Side-chain swaps in a minibinder against a nuclear transport factor 2 family protein

Target, a nuclear transport factor 2 family protein from Pseudomonadota: MNQANKDTAKKFLDALGASEIETVKGLIADDIVAVCTGTSLLSGTRGHAEIVGAGDIFKKITKSGLRFEILSMTAEDDRVSVEAQGHAELVSGARYDNQYHFLFFIRDGRVFKMKEYIDTKLADAVLAPLFASAAA

Starting binder: SNIIETELDPAMAAFLGYIFKVAVRKYPDENAEELLEELKKAEKEDKTLTLKIDVKNRIIIATIDGKEKIYKYSKGKKAMEFLVEFLRNALGV

Modelled complex:
């Protein structure tokens, strides 16, 4: 059902951004495969542990967590495409307002695969200043 | 503060290893590679890892099950400096 899958995707993003870890665990498959595209510090393939750990780490580095503002969702079959604006203030005082596209693959109310597309230049500039030199 | 200390459960160690891996690939360094393997070990063995960092003296101590491993690094070792800076931001110090 398209609406049930949209609800799952929204719940996942809300819970992940708020670091509601038990809720996140209930919304992902044990063998989930998540890919963040590109060549930034956040890029690569994540499993269950990395997704849970990302929530906790972002809770530590932000003043009030990461809030995903959903701009649109489109669902077909087992997939949900989400366009989102992120909102976060790091404990350092810097803004981390990345832009996101997520493609979720959902079965039985759980995300079992996802792809994440972000502004990789912003991610590196804010989270990894040593990699974000002008000549990078 | 010149001293950073944090306790990482296995999931946190996995994610920290995930981002540290990018730095180690770009700026290879034997001590950074060994520390990356220690982070992976914590997740694989489902164990808590404690990091204690003396920023002034550039010493990182990783502890799993009471066994310490000590990683000294020089100025300019960018993978280690990235890890320290990232954790400093996370702890607000």

All structures and binding effects described here were computed, and none is an experimental finding.

The first design combined E43A, F82Y and E85D, and came out behind the starting binder in the prediction. Binder Ala43 lost the glutamate's contact with target Ala49, and Tyr82 kept only target Phe131 where the phenylalanine had also reached Leu41 and Ala128. Asp85 hydrogen-bonded to target Ser133 in a shifted pose, which may not have repaid the lost nonpolar contacts. The starting binder remained the parent sequence, the best so far and the base for further swaps.

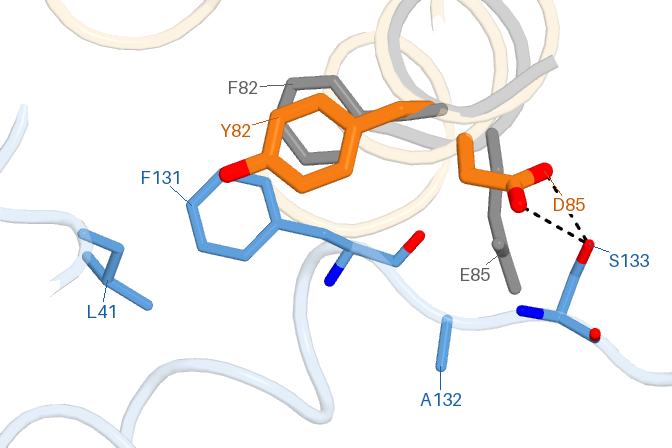
E85D and F82Y near target Leu41, Phe131 and Ser133, with the old binder overlaid on the new pose; old side chains are gray, new ones orange and target residues blue. Dashes in these pictures mark polar contacts in a single prediction; a bond that most other predictions lack is treated as absent in the text.

With Y18K, I19T and E81Q, predicted affinity decreased sharply. The model could not place this binder reliably, so its contacts are unknown. In the parent sequence, Tyr18 had hydrogen-bonded to target Arg46 and the backbone from Leu42 to Gly44, while Ile19 lay against Leu41. Losing these plausibly mattered more than changing Glu81, which only grazed target Leu130.

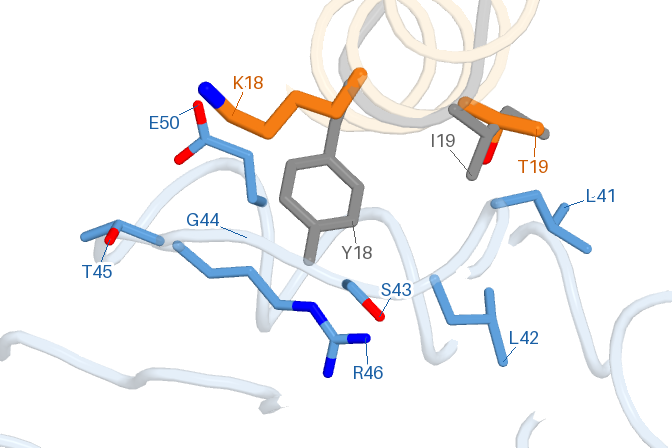
Y18K and I19T, overlaid on the earlier pose, beside target Leu41 to Arg46 and Glu50.

M12Q with A90V gave a poorer predicted binder. Binder Met12 had rested against target Asp56, Ile57 and Lys60, whereas Gln12 only hydrogen-bonded to Asp56. Val90 added target Ile57 to the alanine's contact with Ile61, but the pose shifted and binder Phe82 left target Leu41 and Ala128. Neither swap could be blamed individually.

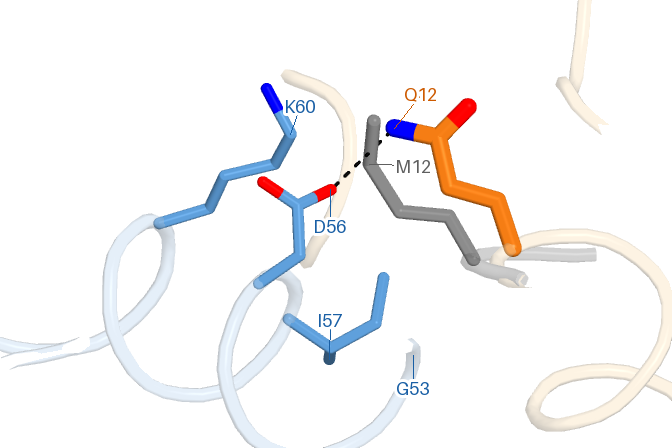
M12Q beside target Asp56, Ile57 and Lys60.

A design carrying M12Q, V22I and E33K came out level in the prediction and was not kept. It bound in a different pose, with Gln12 hydrogen-bonded to the backbone of target Leu130 and Ile22 against Gly44 and Arg46, away from the valine's partner Leu41. Binder position 33 made no lasting contact with either side chain.

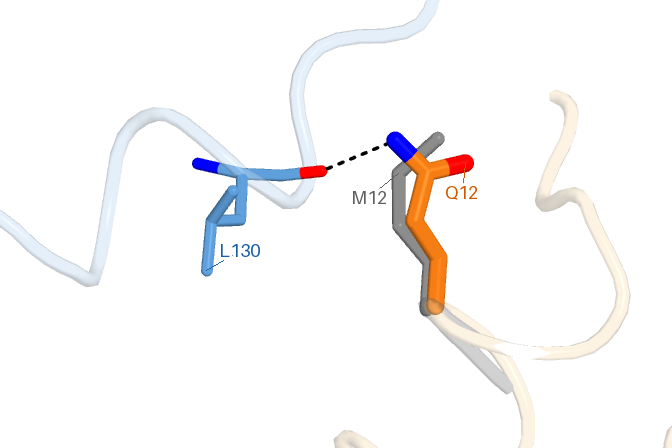
M12Q near target Leu130, with the old binder overlaid on the new pose.

F15I and G92A together were expected to hurt. Binder Phe15 had spread over target Glu50, Gly53, Ala54, Ile57 and Phe58, while Ile15 met Ile57, Ile61 and Phe131 in a different pose. A flat ring probably suits the surface left open by small Gly53 and Ala54 better than a branched chain does. Binder position 92 had little contact before or after.

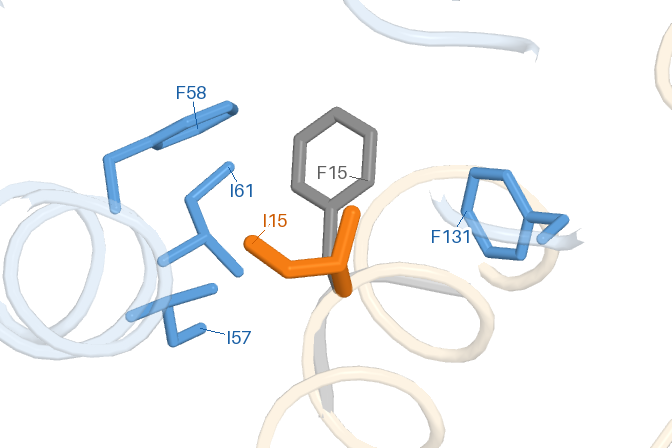
F15I among target Ile57, Phe58, Ile61 and Phe131, with the old binder overlaid on the new pose.

E85N alone increased predicted affinity greatly. Glu85, in the binder's third helix, had simply touched target Pro129. Asn85 hydrogen-bonded to the backbone of target Phe131 and lay along Ala132 and Ser133, and neighboring binder Phe86 gained a backbone hydrogen bond to target Leu130. A short, neutral amide can both donate and accept hydrogen bonds, which probably suited the exposed backbone of the target's tail. This became the parent sequence.

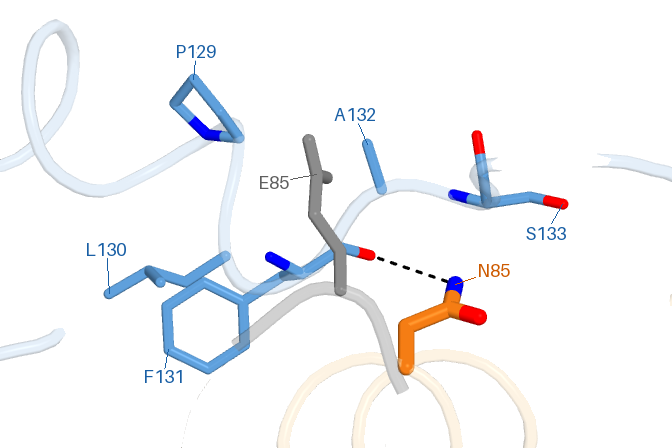
E85N beside target Pro129 to Ser133.

Adding V22T and N89M produced a better predicted binder. Binder Val22 had by now been only brushing target Ser40 and Leu41, whereas the similarly shaped Thr22 lay against Leu41 and hydrogen-bonded to its backbone. Met89 exchanged the asparagine's hydrogen bonds to the target's tail for nonpolar contact with Ile61, and binder Ala23 and Tyr27 gained contact with target Phe131. Either swap could have supplied the gain, and both were carried forward.

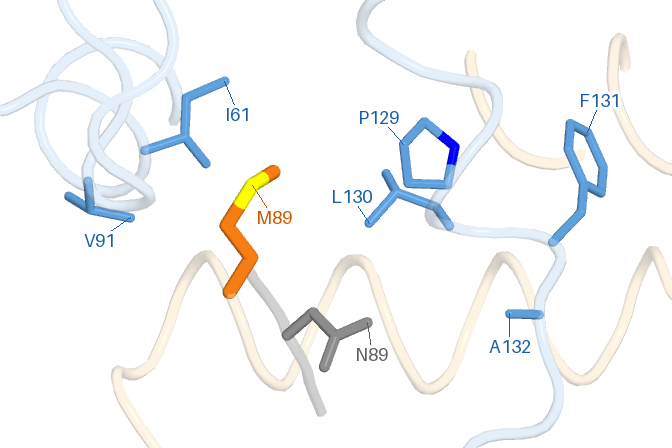
N89M near target Ile61, Val91 and Pro129 to Ala132.

The A14H and F15L design fell behind in the prediction. Binder Ala14 had sat against target Ala49 and Glu50, but His14 lay over Gly53 and Ile57, previously covered by Phe15, and Leu15 met Ile57 and Phe131. The different pose suggested that a small residue beside a large ring fitted this target helix better.

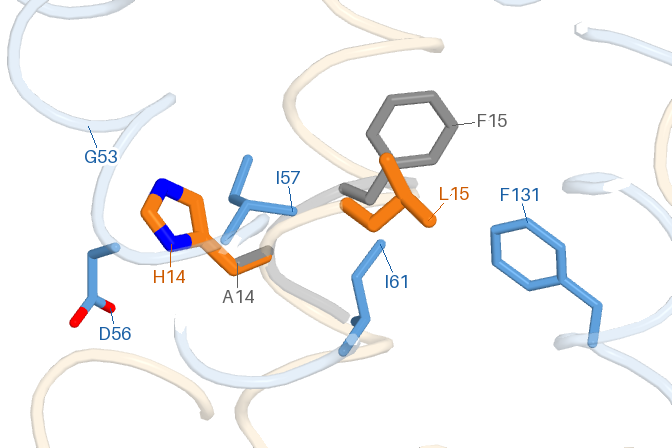
A14H and F15L near target Gly53, Ile57 and Phe131, with the old binder overlaid on the new pose.

Predicted affinity decreased with A11S and R88T. Binder Ser11 touched target Val52 as the alanine had, and Thr88 lost only a faint contact with target Ala134. A hydroxyl may be less welcome against valine, but the contacts did not clearly explain the result.

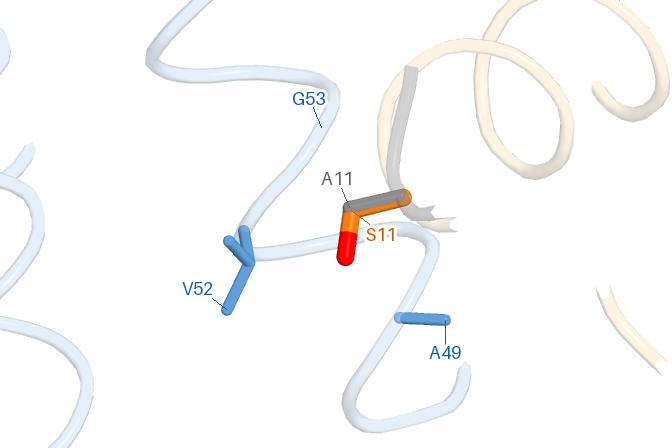
A11S beside target Ala49, Val52 and Gly53.

A11D, T22I and N85E made a much poorer predicted binder, with a shifted pose. Asp11 put a charge against nonpolar target Val52, and Ile22 kept target Leu41 without the threonine's hydrogen bond. Glu85 lost the bonds that Asn85 had been making, in this parent sequence, to the backbone of target Leu130 and Ala132. That agreed with the earlier gain from E85N, although all three swaps may have contributed.

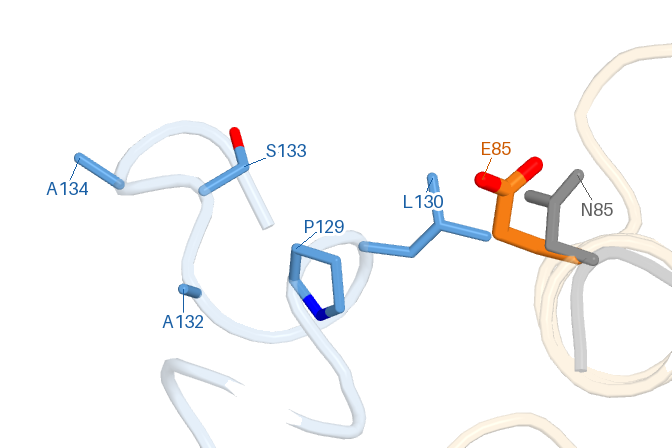
N85E beside target Pro129, Leu130 and Ala132 to Ala134.

A90V alone left predicted affinity about unchanged and was not kept. Binder Val90 settled against target Lys60 and Ile61, which the alanine had only skimmed. There was apparently room for more bulk here, but no reward for it.

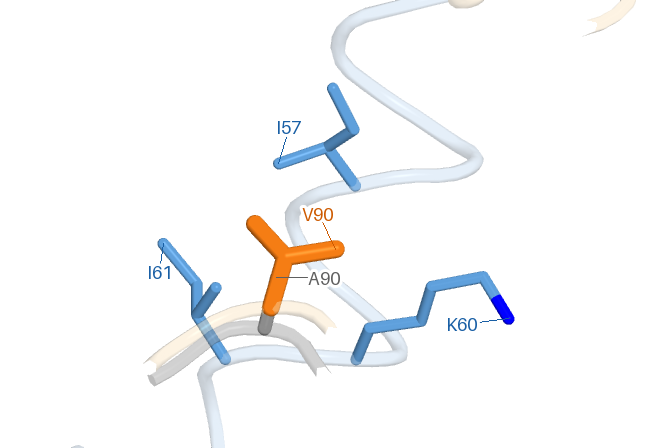
A90V beside target Ile57, Lys60 and Ile61.

V55I, N57K and L91N came out ahead in the prediction and entered the parent sequence. Ile55, in a binder loop, made firmer contact with target Ala134 than the shorter valine had. Binder positions 57 and 91 had no lasting target contact before or after, though binder Tyr18 regained target Glu50 and Phe86 reached Ile61. The added nonpolar contact may have helped, but no swap was tested separately.

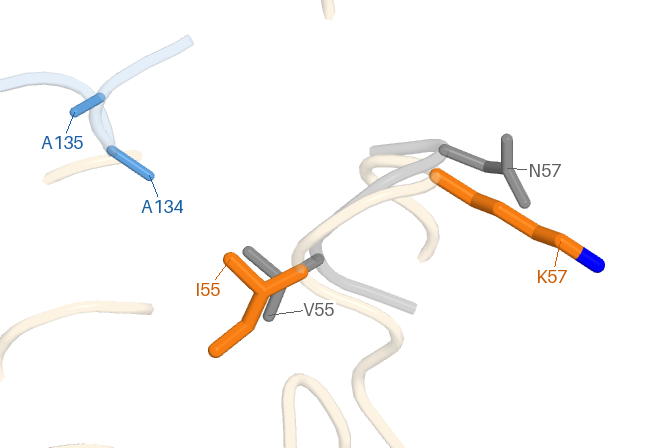
V55I and N57K, shown with target Ala134 and Ala135.

M12Q, this time by itself, made no clear difference to predicted affinity, and Met12 stayed. Binder Gln12 preserved the contacts with target Asp56 and Ile57 and added a hydrogen bond to Asp56. In this parent sequence, a long polar side chain seemed to serve as well as a nonpolar one.

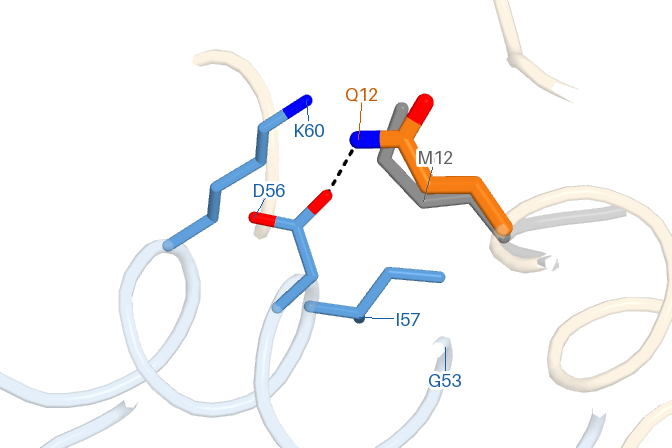
M12Q with target Gly53, Asp56, Ile57 and Lys60.

The combination of A11I, F15N and K75M was expected to hurt badly, and it yielded no trustworthy pose. Binder Ala11 had touched target Val52, Lys75 had touched Ser133, and Phe15 had covered Glu50, Gly53, Ala54 and Ile57. Replacing that ring with a small amide was a likely cause, though crowding by Ile11 or the loss of Lys75 could also have counted.

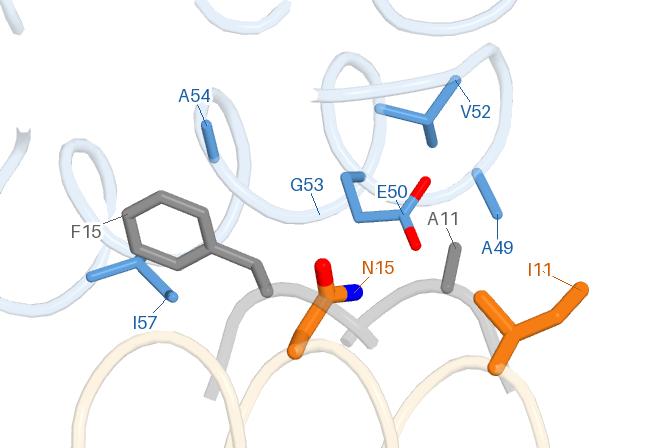
A11I and F15N near target Ala49, Glu50, Val52, Gly53, Ala54 and Ile57.

Y18E lowered predicted affinity. Binder Tyr18 had lain along target Leu42 and Gly44 to Arg46, hydrogen-bonding to Arg46 and the backbone of Leu42 and Gly44. Glu18 kept only the contact with target Glu50, bringing two negative charges together. Lost bonds, lost surface and repulsion probably all played a part.

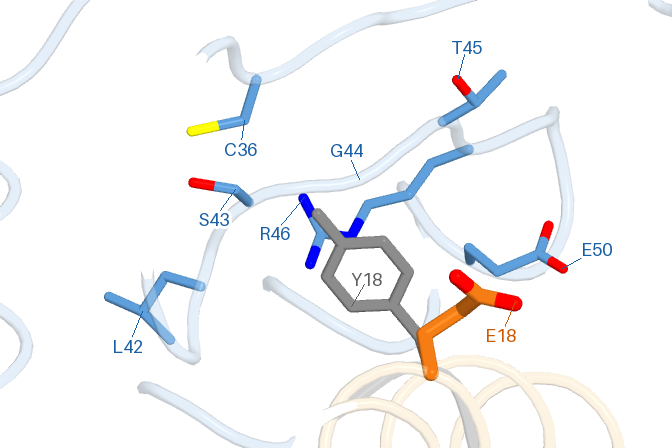
Y18E near target Leu42 to Arg46 and Glu50.

D9L, Y18F and F82L finished far behind in the prediction, in a shifted pose. Binder Phe18 covered much the same surface as the tyrosine but, lacking the hydroxyl, made none of its hydrogen bonds. Leu82 still touched target Leu130 but lost the backbone bond to it and the contact with Phe131. Leu9 removed a like-charge pairing with target Asp56, yet any benefit was apparently outweighed.

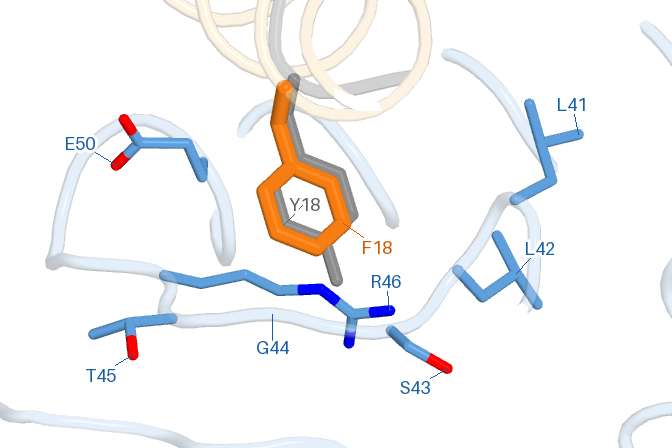
Y18F beside target Leu41 to Arg46 and Glu50.

Predicted affinity dropped steeply with I19R. Binder Ile19 had made a nonpolar contact with target Leu42. Arg19 kept it and hydrogen-bonded to the backbone of Leu41 and Ser43, but in a different pose and close to the positive charge of target Arg46. Repulsion and greater length probably cost more than the new bonds returned.

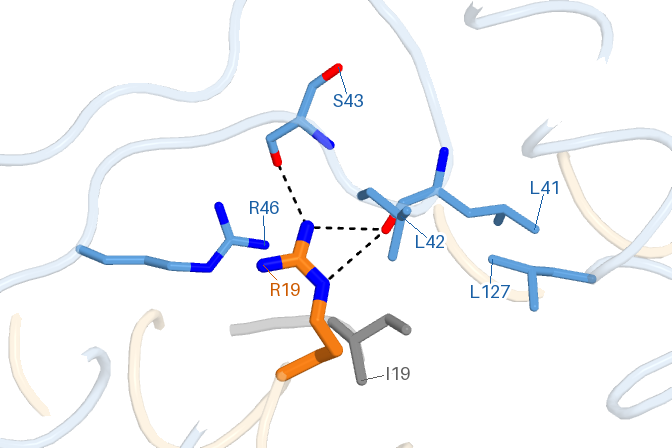
I19R near target Leu41, Leu42, Ser43 and Arg46.

L16R also gave a much poorer predicted binder. Binder Leu16 had only grazed target Ile57 and Arg16 made no lasting contact, so direct contacts did not explain the loss. Elsewhere, binder Phe82 lost its backbone bond to target Leu130, and Glu43 and Lys75 lost their partners. The leucine may have supported the binder's own fold in a way that a charged residue could not.

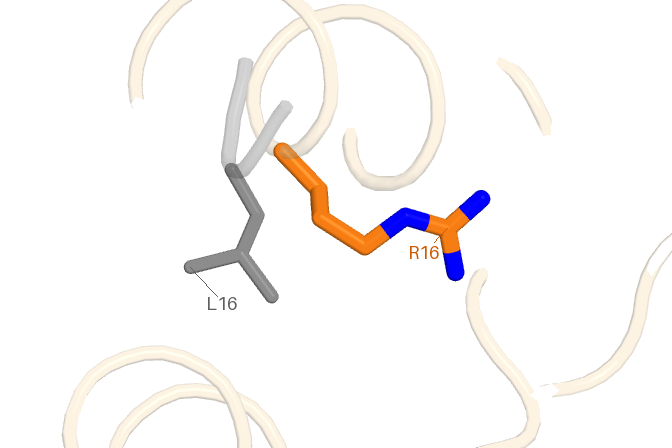
L16R, with no target residue near enough to be drawn.

A14W was expected to hurt. Binder Trp14 lay over target Gly53, Ala54 and Ile57 in a different pose, leaving the alanine's partners Ala49 and Glu50. As with His14, the ring took over the patch that Phe15 had covered, suggesting too little room at the original site.

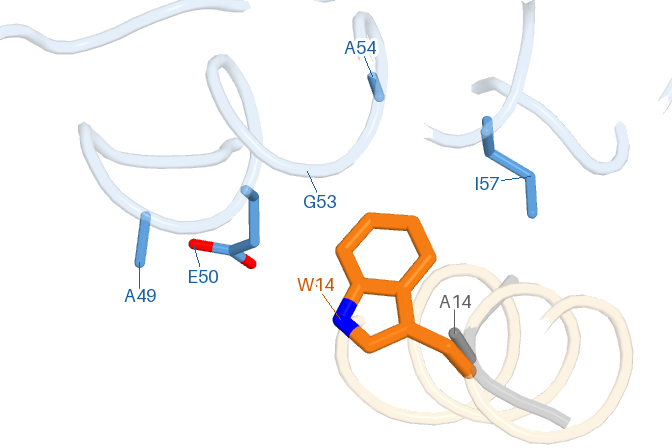
A14W near target Ala49, Glu50, Gly53, Ala54 and Ile57, with the old binder overlaid on the new pose.

The best design overall carried V22T, V55I, N57K, E85N, N89M and L91N. It came out far ahead of the starting binder in the prediction, with a confidently modelled interface.

Final binder: SNIIETELDPAMAAFLGYIFKTAVRKYPDENAEELLEELKKAEKEDKTLTLKIDIKKRIIIATIDGKEKIYKYSKGKKAMEFLVNFLRMANGV

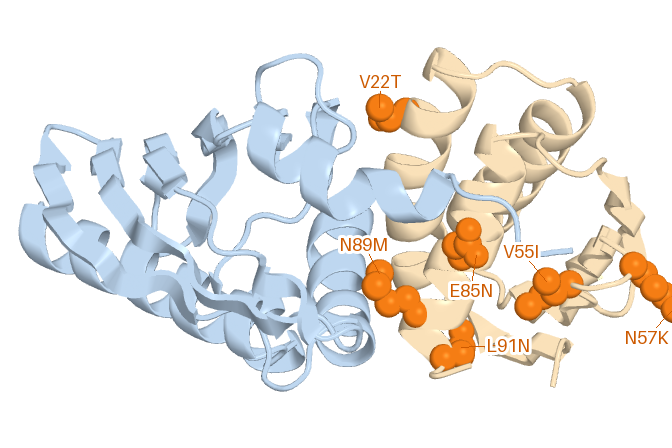
The whole final complex, with the target pale blue, the binder pale orange and side chains that differ from the start as orange spheres.

For this target, the predictions favored a first binder helix with Phe15 over target Gly53, Ala54 and Ile57, a small Ala14 beside it, and Tyr18 hydrogen-bonding to Arg46 and the backbone of Leu42 and Gly44. They also favored nonpolar Leu16 and Ile19. Support for binder Ala11, Phe15 and Thr22 came only from combined swaps.

At the target's tail, the clearest predicted gain came from a neutral amide at binder position 85, bonding to backbone around target Leu130 to Ala132. Binder Phe82, Phe86, Met89 and Ile55 supplied nonpolar contact with target Leu130, Phe131, Ile57, Ile61 and Ala134, though their separate contributions were not established. Taken singly, Gln12 and Val90 were tolerated without benefit. The predictions argued against bulk at binder position 14, arginine at 16 or 19, and glutamate at 18 or 85, and extra hydrogen bonds did not make up for a like charge nearby or a displaced pose in the I19R design.